Designing a minibinder for the carrier domain of pksF

How does a small protein grip a surface that is greasy, acidic and basic all at once? The target, the carrier domain of the reducing polyketide synthase pksF from Alternaria solani, poses that problem. Its helices and loops set leucines, valines and tyrosines among aspartates and arginines, and any polar group a binder covers must be compensated for the water it loses.

The target sequence is: QATDIVVEAIQTQLSSLLVVSKDDIDSQRAIYRYGVDSLVAVEMRNWFSKAIGADVGTADIMSDISIWLLAVKVAGKS

The starting binder, 91 residues long, is: SLKEKRMLNMLKKVNDLFKKGRYKELEEARIEAGQQGLELDGYTLFSIFKKDDSLIMGFRDEKGKKKKVVADFKKDGPEDMLEKIIKTLRQ

Folding the sequences together gives this model.
Amino acid sequence: QATDIVVEAIQTQLSSLLVVSKDDIDSQRAIYRYGVDSLVAVEMRNWFSKAIGADVGTADIMSDISIWLLAVKVAGKS
Amino acid sequence: SLKEKRMLNMLKKVNDLFKKGRYKELEEARIEAGQQGLELDGYTLFSIFKKDDSLIMGFRDEKGKKKKVVADFKKDGPEDMLEKIIKTLRQ
Repeated sequence: QATDIVVEAIQTQLSSLLVVSKDDIDSQRAIYRYGVDSLVAVEMRNWFSKAIGADVGTADIMSDISIWLLAVKVAGKS
Repeated sequence: SLKEKRMLNMLKKVNDLFKKGRYKELEEARIEAGQQGLELDGYTLFSIFKKDDSLIMGFRDEKGKKKKVVADFKKDGPEDMLEKIIKTLRQ
């Protein structure tokens, strides 16, 4: 299930960037609700391109789109 | 310092909102705080969120070195939280 794999990957990468447990990253929340700055958004964009091969803009990363919905979109592109 | 005062003012706001049970406003304040570029001792606050009664804050320096501060809304007043931040950043 491609979406589940992408959710897991996002949770792993975001938890690494924020220095928290993966269990702290709720897939039903938007990334920006973790109070992240624009540099985290750039790092996530670069990671999407490099690790997943998906072109995800910082505007989408900072939008109120849940991690799950973002993963759905990304799984449809890869 | 002015940077300490700015950090303390943010901590006072989030603590006040927690005590009042205004959790939607608390979330908005934390999101705003993470985007303000608050800095202390060469570290910039880059992530701030709440898990249960804990306030979890990420700080990053210019070289990308990261430090995490975990404070407890029930045990720590805003000044206690600032002290924890200062101690962590100066290690």

Every structure and binding outcome here is computed, and none is measured. Each variant is made from the best design so far, the template, and compared with it.

The binder's Ile48, on its first strand, makes backbone hydrogen bonds with the target's Tyr34 and Gly35. Would you call I48R beneficial, detrimental or neutral? The prediction is strongly detrimental, and no reliable bound arrangement emerges. Arginine has the same backbone groups, so the branched, hydrophobic isoleucine probably helps hold the strand in position.

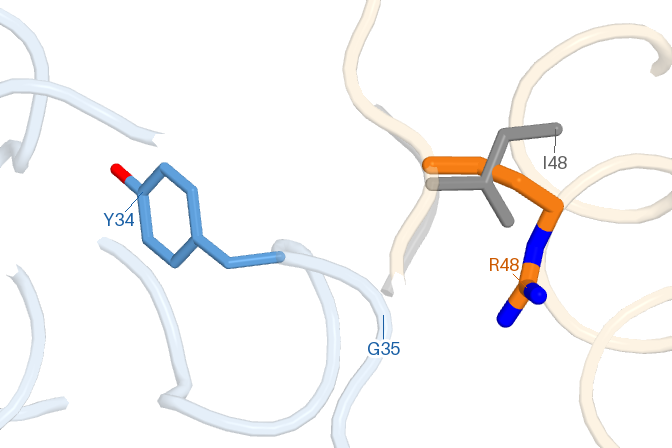
I48R beside the target's Tyr34 and Gly35, with the old side chain gray, the new one orange and target residues blue. These views use one predicted model apiece and draw its polar contacts as dashes; the text counts only contacts that most of the models share.

Further along that strand, the binder's Lys50 has no lasting contact with the target. Is K50R a mutation we would regret ordering? Not really, as predicted binding is about the same. Arginine keeps the charge and likewise finds no partner, although the binder's Phe49 loses contact with the target's Asp24.

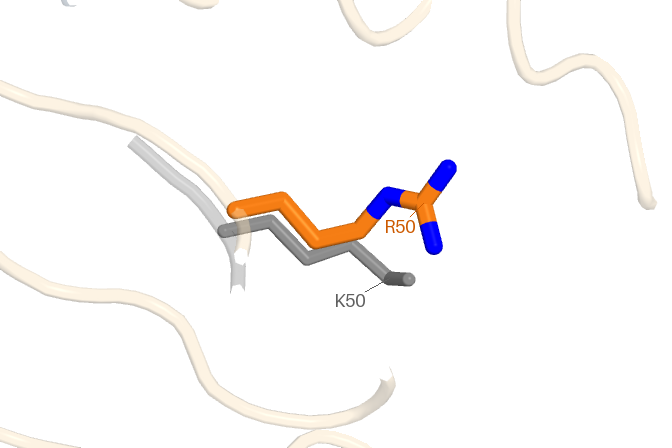
K50R, with no target residue near enough to draw.

On the second helix, the binder's Gly34 just grazes the target's Gly35, Val36 and Asp37. Does G34I bind more tightly or more loosely than the template? More loosely, by prediction. Isoleucine rests against the target's Gly35, but the binder's Glu27 and Ile31 stop packing against the target's Arg33, and a backbone hydrogen bond to Asp37 goes. The added bulk seems to push the surfaces apart.

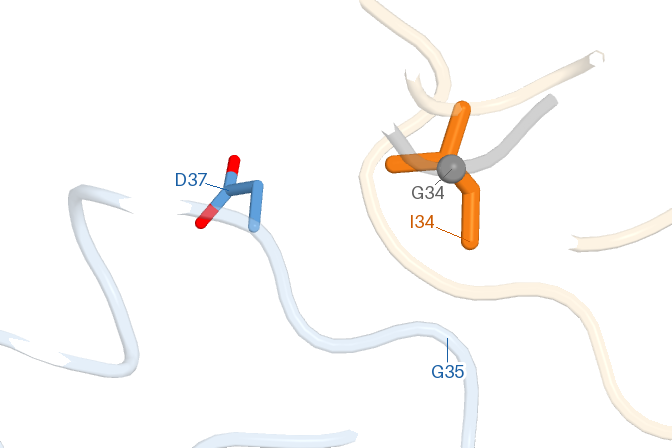
G34I with the target's Gly35 and Asp37.

The binder's Glu27, on the same helix, forms salt bridges with the target's Arg29 and Arg33. What label suits E27D combined with G34L, at the glycine beside the target's loop? Strongly detrimental in the prediction, which yields no convincing complex. Aspartate may fall short of the arginines, or leucine may crowd the loop; the pair cannot tell us which.

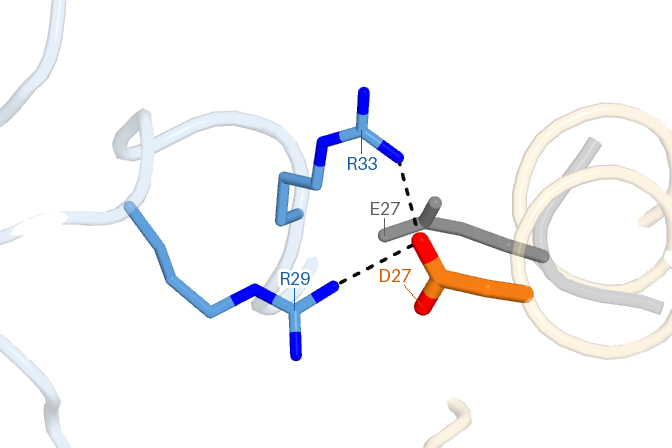
E27D with the target's Arg29 and Arg33.

On the first strand, the binder's Phe46 lies against the target's Leu18 and Val40 and bonds backbone to backbone with Asp37, while the binder's Lys51 forms a salt bridge with the target's Asp24. Would we regret F46I with K51S? Probably, since predicted binding is far worse, with no dependable placement. Losing either the aromatic ring or the charge could be responsible.

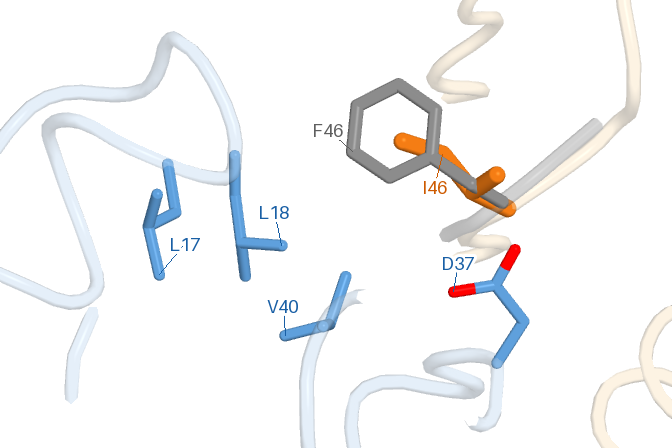
F46I, overlaid on the template's pose, with the target's Leu17, Leu18, Asp37 and Val40.

Consider the binder's Lys51 alone, resting against the target's Asp24 and pairing with its charge. Is K51R tighter or looser? The model says looser. The salt bridge survives and the binder's Lys68 gains contact with the target's Val19, but backbone bonds to the target's Asp37 and Tyr34 disappear, as does the packing of the binder's Glu27 against Arg33. Accommodating the larger guanidinium group may shift the strand.

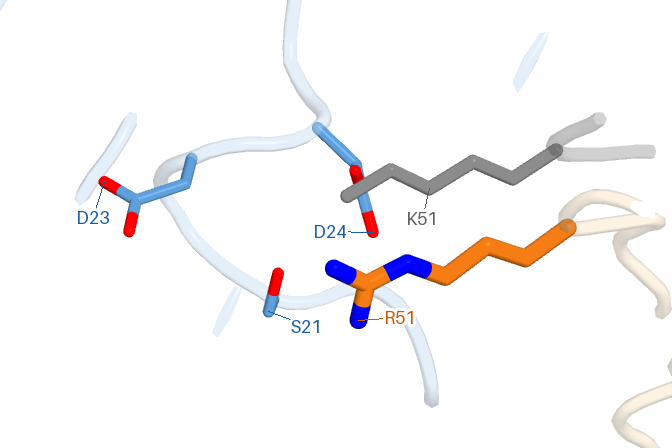
K51R with the target's Ser21, Asp23 and Asp24.

Return to the binder's Glu27, paired with the target's Arg29 and Arg33. Is E27R helpful, harmful or neutral? It is predicted to be very harmful, leaving no trustworthy pose. A positive charge now faces two others, so attraction presumably becomes repulsion.

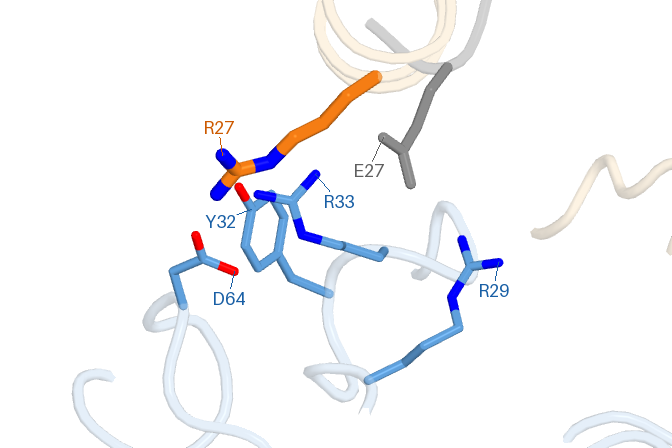
E27R, overlaid on the template's pose, with the target's Arg29, Tyr32, Arg33 and Asp64.

One helical turn away, the binder's Ile31 nestles against the target's Tyr32 and Arg33. Would ordering I31Y be cause for regret? Probably, for computed binding falls sharply and the binder finds no settled position. A space that suits a compact aliphatic group may not admit a long, rigid ring.

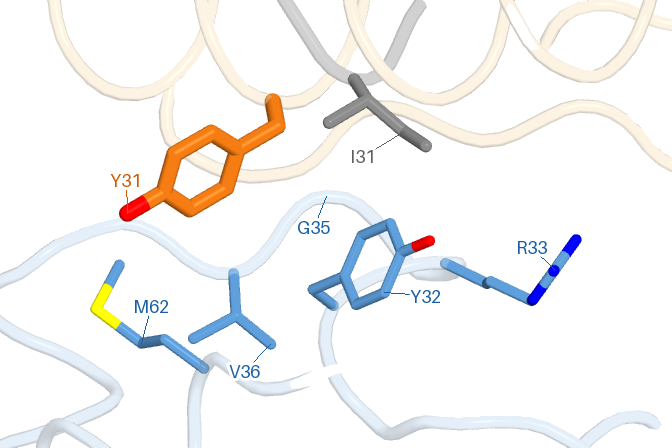
I31Y with the target's Tyr32, Arg33, Gly35, Val36 and Met62.

The binder's Lys13, on the first helix, makes no steady target contact, and its Gly34 skims the target's loop. Does K13E with G34S tighten or loosen binding? The prediction is tighter, and this variant becomes the template. Glu13 also stays clear of the target. Ser34 touches the target's Gly35 and Val36 and hydrogen-bonds to their backbones, and the binder's Gln35 bonds to Val36 too. It is tempting to credit serine, but two mutations arrived together.

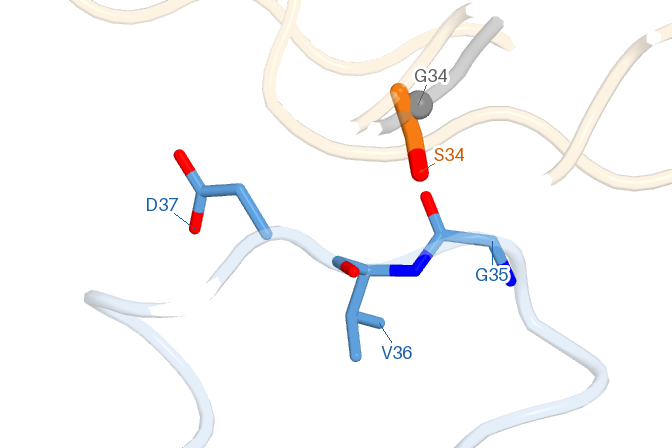
G34S with the target's Gly35, Val36 and Asp37.

The binder's Ser47, on the first strand, hydrogen-bonds to the backbone of the target's Tyr34. How would you label S47L? Strongly detrimental, by prediction. Leucine contacts the target's Leu18 and Tyr34, but the hydrogen bond is gone, and the binder's Glu27 no longer packs against the target's Arg33. Hydrophobic contact alone apparently cannot replace the hydroxyl's bond.

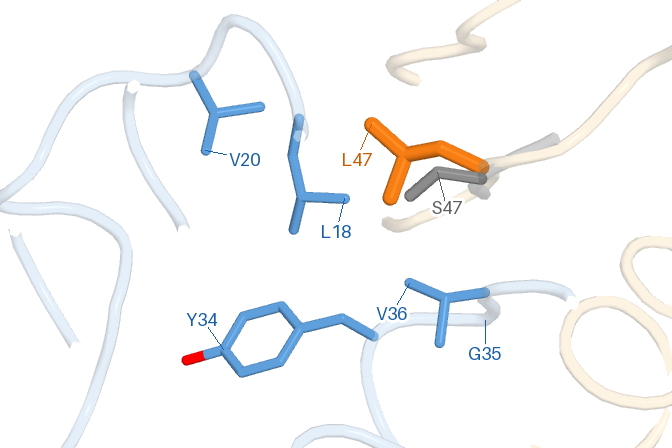
S47L with the target's Leu18, Val20, Tyr34, Gly35 and Val36.

Take the same serine, still bonded to the target's Tyr34. Would we regret S47Y? No, predicted binding improves, and this is the new template. Tyrosine lies against the target's Leu18, Val20 and Val36 and hydrogen-bonds to the backbone of Leu18. It probably succeeds by covering the hydrophobic patch while still offering a hydroxyl. There are costs: the binder's Glu27 loses its bridge to the target's Arg29, and its Ser34 lets go of Val36.

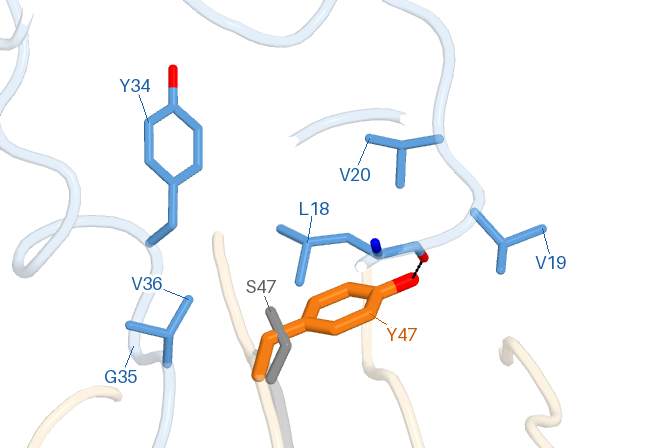
S47Y with the target's Leu18, Val19, Val20, Tyr34, Gly35 and Val36.

The binder's Ser34 now touches only the target's Gly35, bonding to its backbone. Does reverting with S34G bind more tightly or more loosely? More tightly in the model, so glycine returns to the template, alongside Glu13 and Tyr47. Glycine merely brushes the loop, and the binder's Gln35 loses its bond to the target's Val36. The contacts do not explain the gain, though with Tyr47 present, room for close approach may matter more than those bonds.

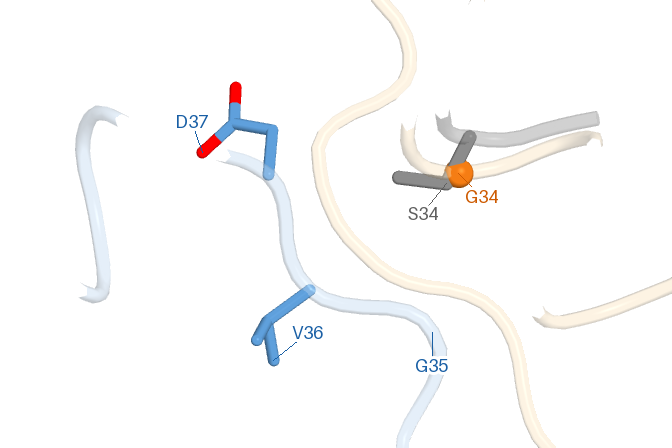
S34G with the target's Gly35, Val36 and Asp37.

The binder's Gly58, on the second strand, has no regular contact with the target. Is G58A beneficial, detrimental or neutral? Severely detrimental, the prediction says. Alanine makes no steady contact either, yet the interface rearranges. The binder's Tyr47 loses its bond to the target's Leu18, and its Phe49 leaves Val20 and Asp24 for Arg29. The methyl group may disturb the binder's own packing behind the binding strand.

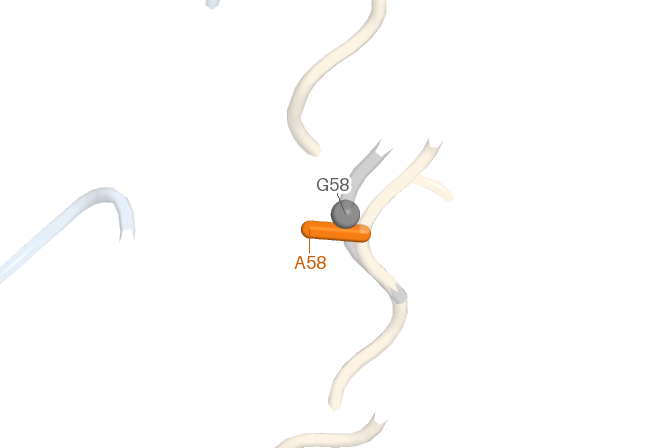
G58A, with no target residue close enough to show.

On the second helix, the binder's Gln35 lightly touches the target's Val36 and Met62. Would Q35K be a regrettable order? Probably, as predicted binding weakens. Lysine holds no steady contact, although the binder's Lys51 regains its packing against the target's Asp24. Perhaps a charge is unwelcome beside two hydrophobic residues.

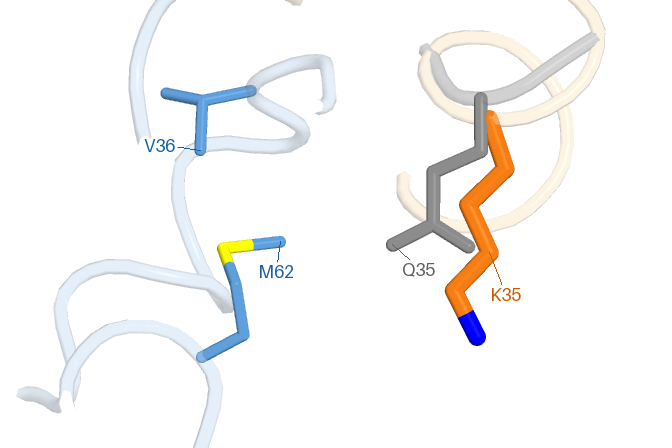
Q35K with the target's Val36 and Met62.

The binder's Arg90, on the third helix, does not engage the target. Is R90E tighter or looser than the template? Neither, since it is expected to bind about as well. Glutamate makes no contact either, which probably explains why this charge reversal is tolerated.

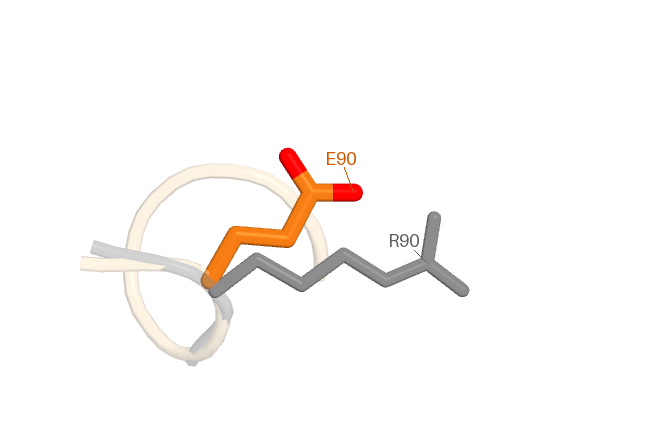
R90E, with no target residue within drawing range.

The binder's Arg30, on the second helix, grazes the target's Arg33 and Gly35, and in the starting design it sat near Arg29. Which label fits R30T? Beneficial, by prediction, and it joins the template. Threonine only brushes the target's Gly35, but the binder's Ile48 recovers its backbone bond to that residue, and its Lys51 settles against Asp24. Removing a positive charge near the target's arginines plausibly lets the binder seat better.

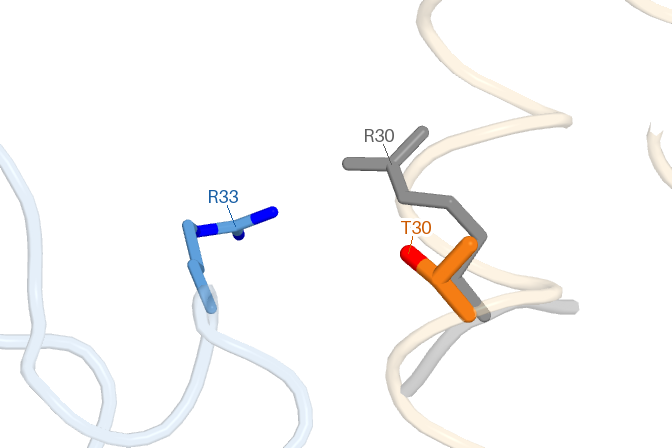
R30T with the target's Arg33.

On the second strand, the binder's Ile56 just reaches the target's Val20. Would we regret I56M? Not really, for computed binding is essentially unchanged. Methionine makes glancing contact with the target's Val20 and Asp24, and either hydrophobic side chain seems adequate at this rim.

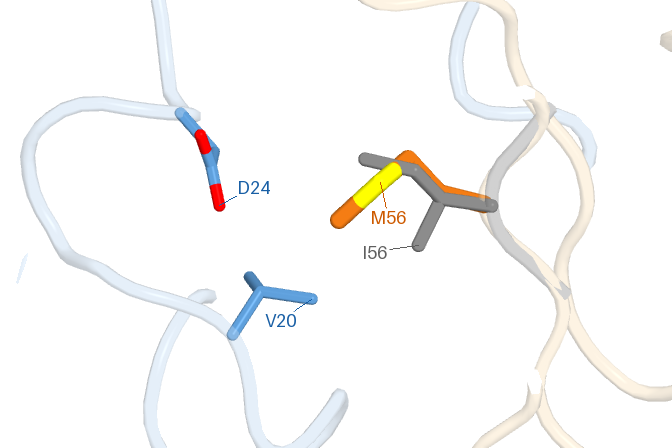
I56M with the target's Val20 and Asp24.

The binder's Tyr47 covers the target's Leu18, Val20 and Val36 and bonds to the Leu18 backbone, while its Lys51 pairs with the target's Asp24. Does Y47V with K51N bind more tightly or more loosely? More loosely, in the prediction. Valine contacts the target's Leu18, Tyr34 and Val36 but lacks the hydrogen bond, and asparagine trades the salt bridge for a hydrogen bond. The binder's Lys68 also releases the backbone of the target's Val19. Either mutation could account for the decline.

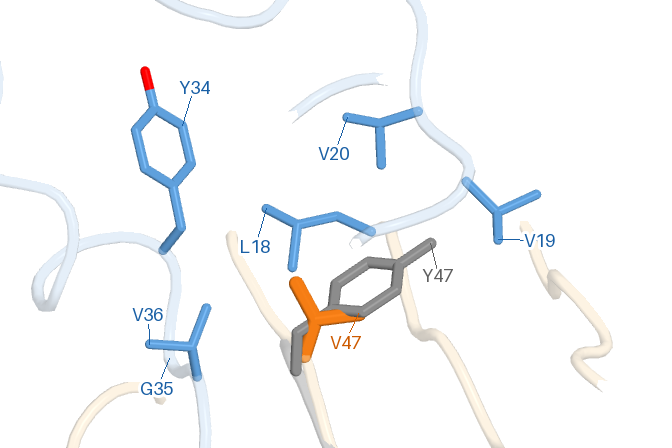
Y47V with the target's Leu18, Val19, Val20, Tyr34, Gly35 and Val36.

On the first strand, the binder's Leu45 skims the target's Asp37, and its Phe49 rests on the target's Val20 and Tyr34. How should we label L45V with F49N? Detrimental, as modelled. Valine still skims Asp37, and asparagine keeps contact with Tyr34 and bonds to the target's Arg29. The binder's Glu28 gains a salt bridge to the target's Arg33, but Val20 loses its cover from positions 47 and 49, and a backbone bond to Tyr34 breaks. The missing ring is the likelier cause, though it is not isolated.

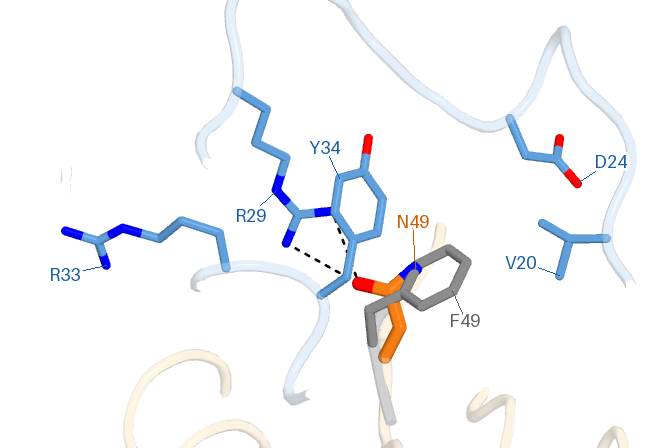
F49N with the target's Val20, Asp24, Arg29, Arg33 and Tyr34.

The best design overall carries K13E, R30T and S47Y. It is predicted to bind far better than the start, with a confidently modelled interface.

Its sequence is: SLKEKRMLNMLKEVNDLFKKGRYKELEEATIEAGQQGLELDGYTLFYIFKKDDSLIMGFRDEKGKKKKVVADFKKDGPEDMLEKIIKTLRQ

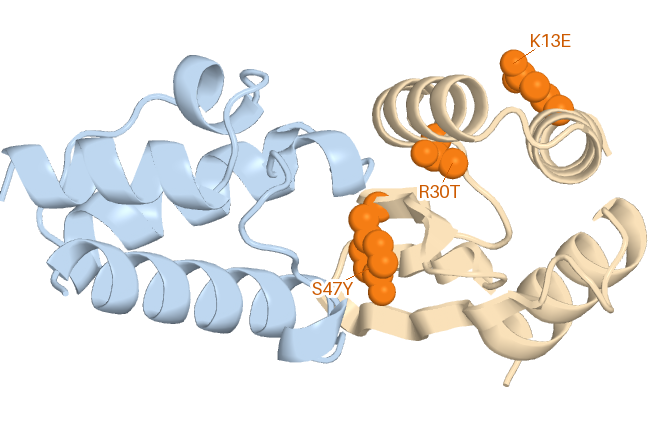
The final complex, with the target pale blue, the binder pale orange and side chains that differ from the start as orange spheres.

What, then, does this target want? The predictions favor a binder strand whose backbone pairs with the target's Tyr34, Gly35 and Asp37. Along it they favor isoleucine at 48 and, above all, tyrosine at 47, which combines hydrophobic cover with a hydrogen bond to the target's Leu18. Phenylalanines at 46 and 49 extend that cover, although each was replaced only alongside another mutation.

Around this core, the predictions favor the binder's Glu27 facing the target's Arg29 and Arg33, a compact Ile31 against Tyr32, and lysine at 51 for Asp24. The binder's Arg60 pairs with the target's Asp37, and its Lys66 and Lys68 bond to the backbones of Leu17 and Val19, though those three are untested.

The predictions disfavor positive charge at binder positions 27, 30, 35 and 48, a purely aliphatic group at 47, a tyrosine ring at 31, bulk at 34, and even a methyl at 58. Glycine is favored at both 34 and 58, so a position with little or no target contact is not necessarily free to change.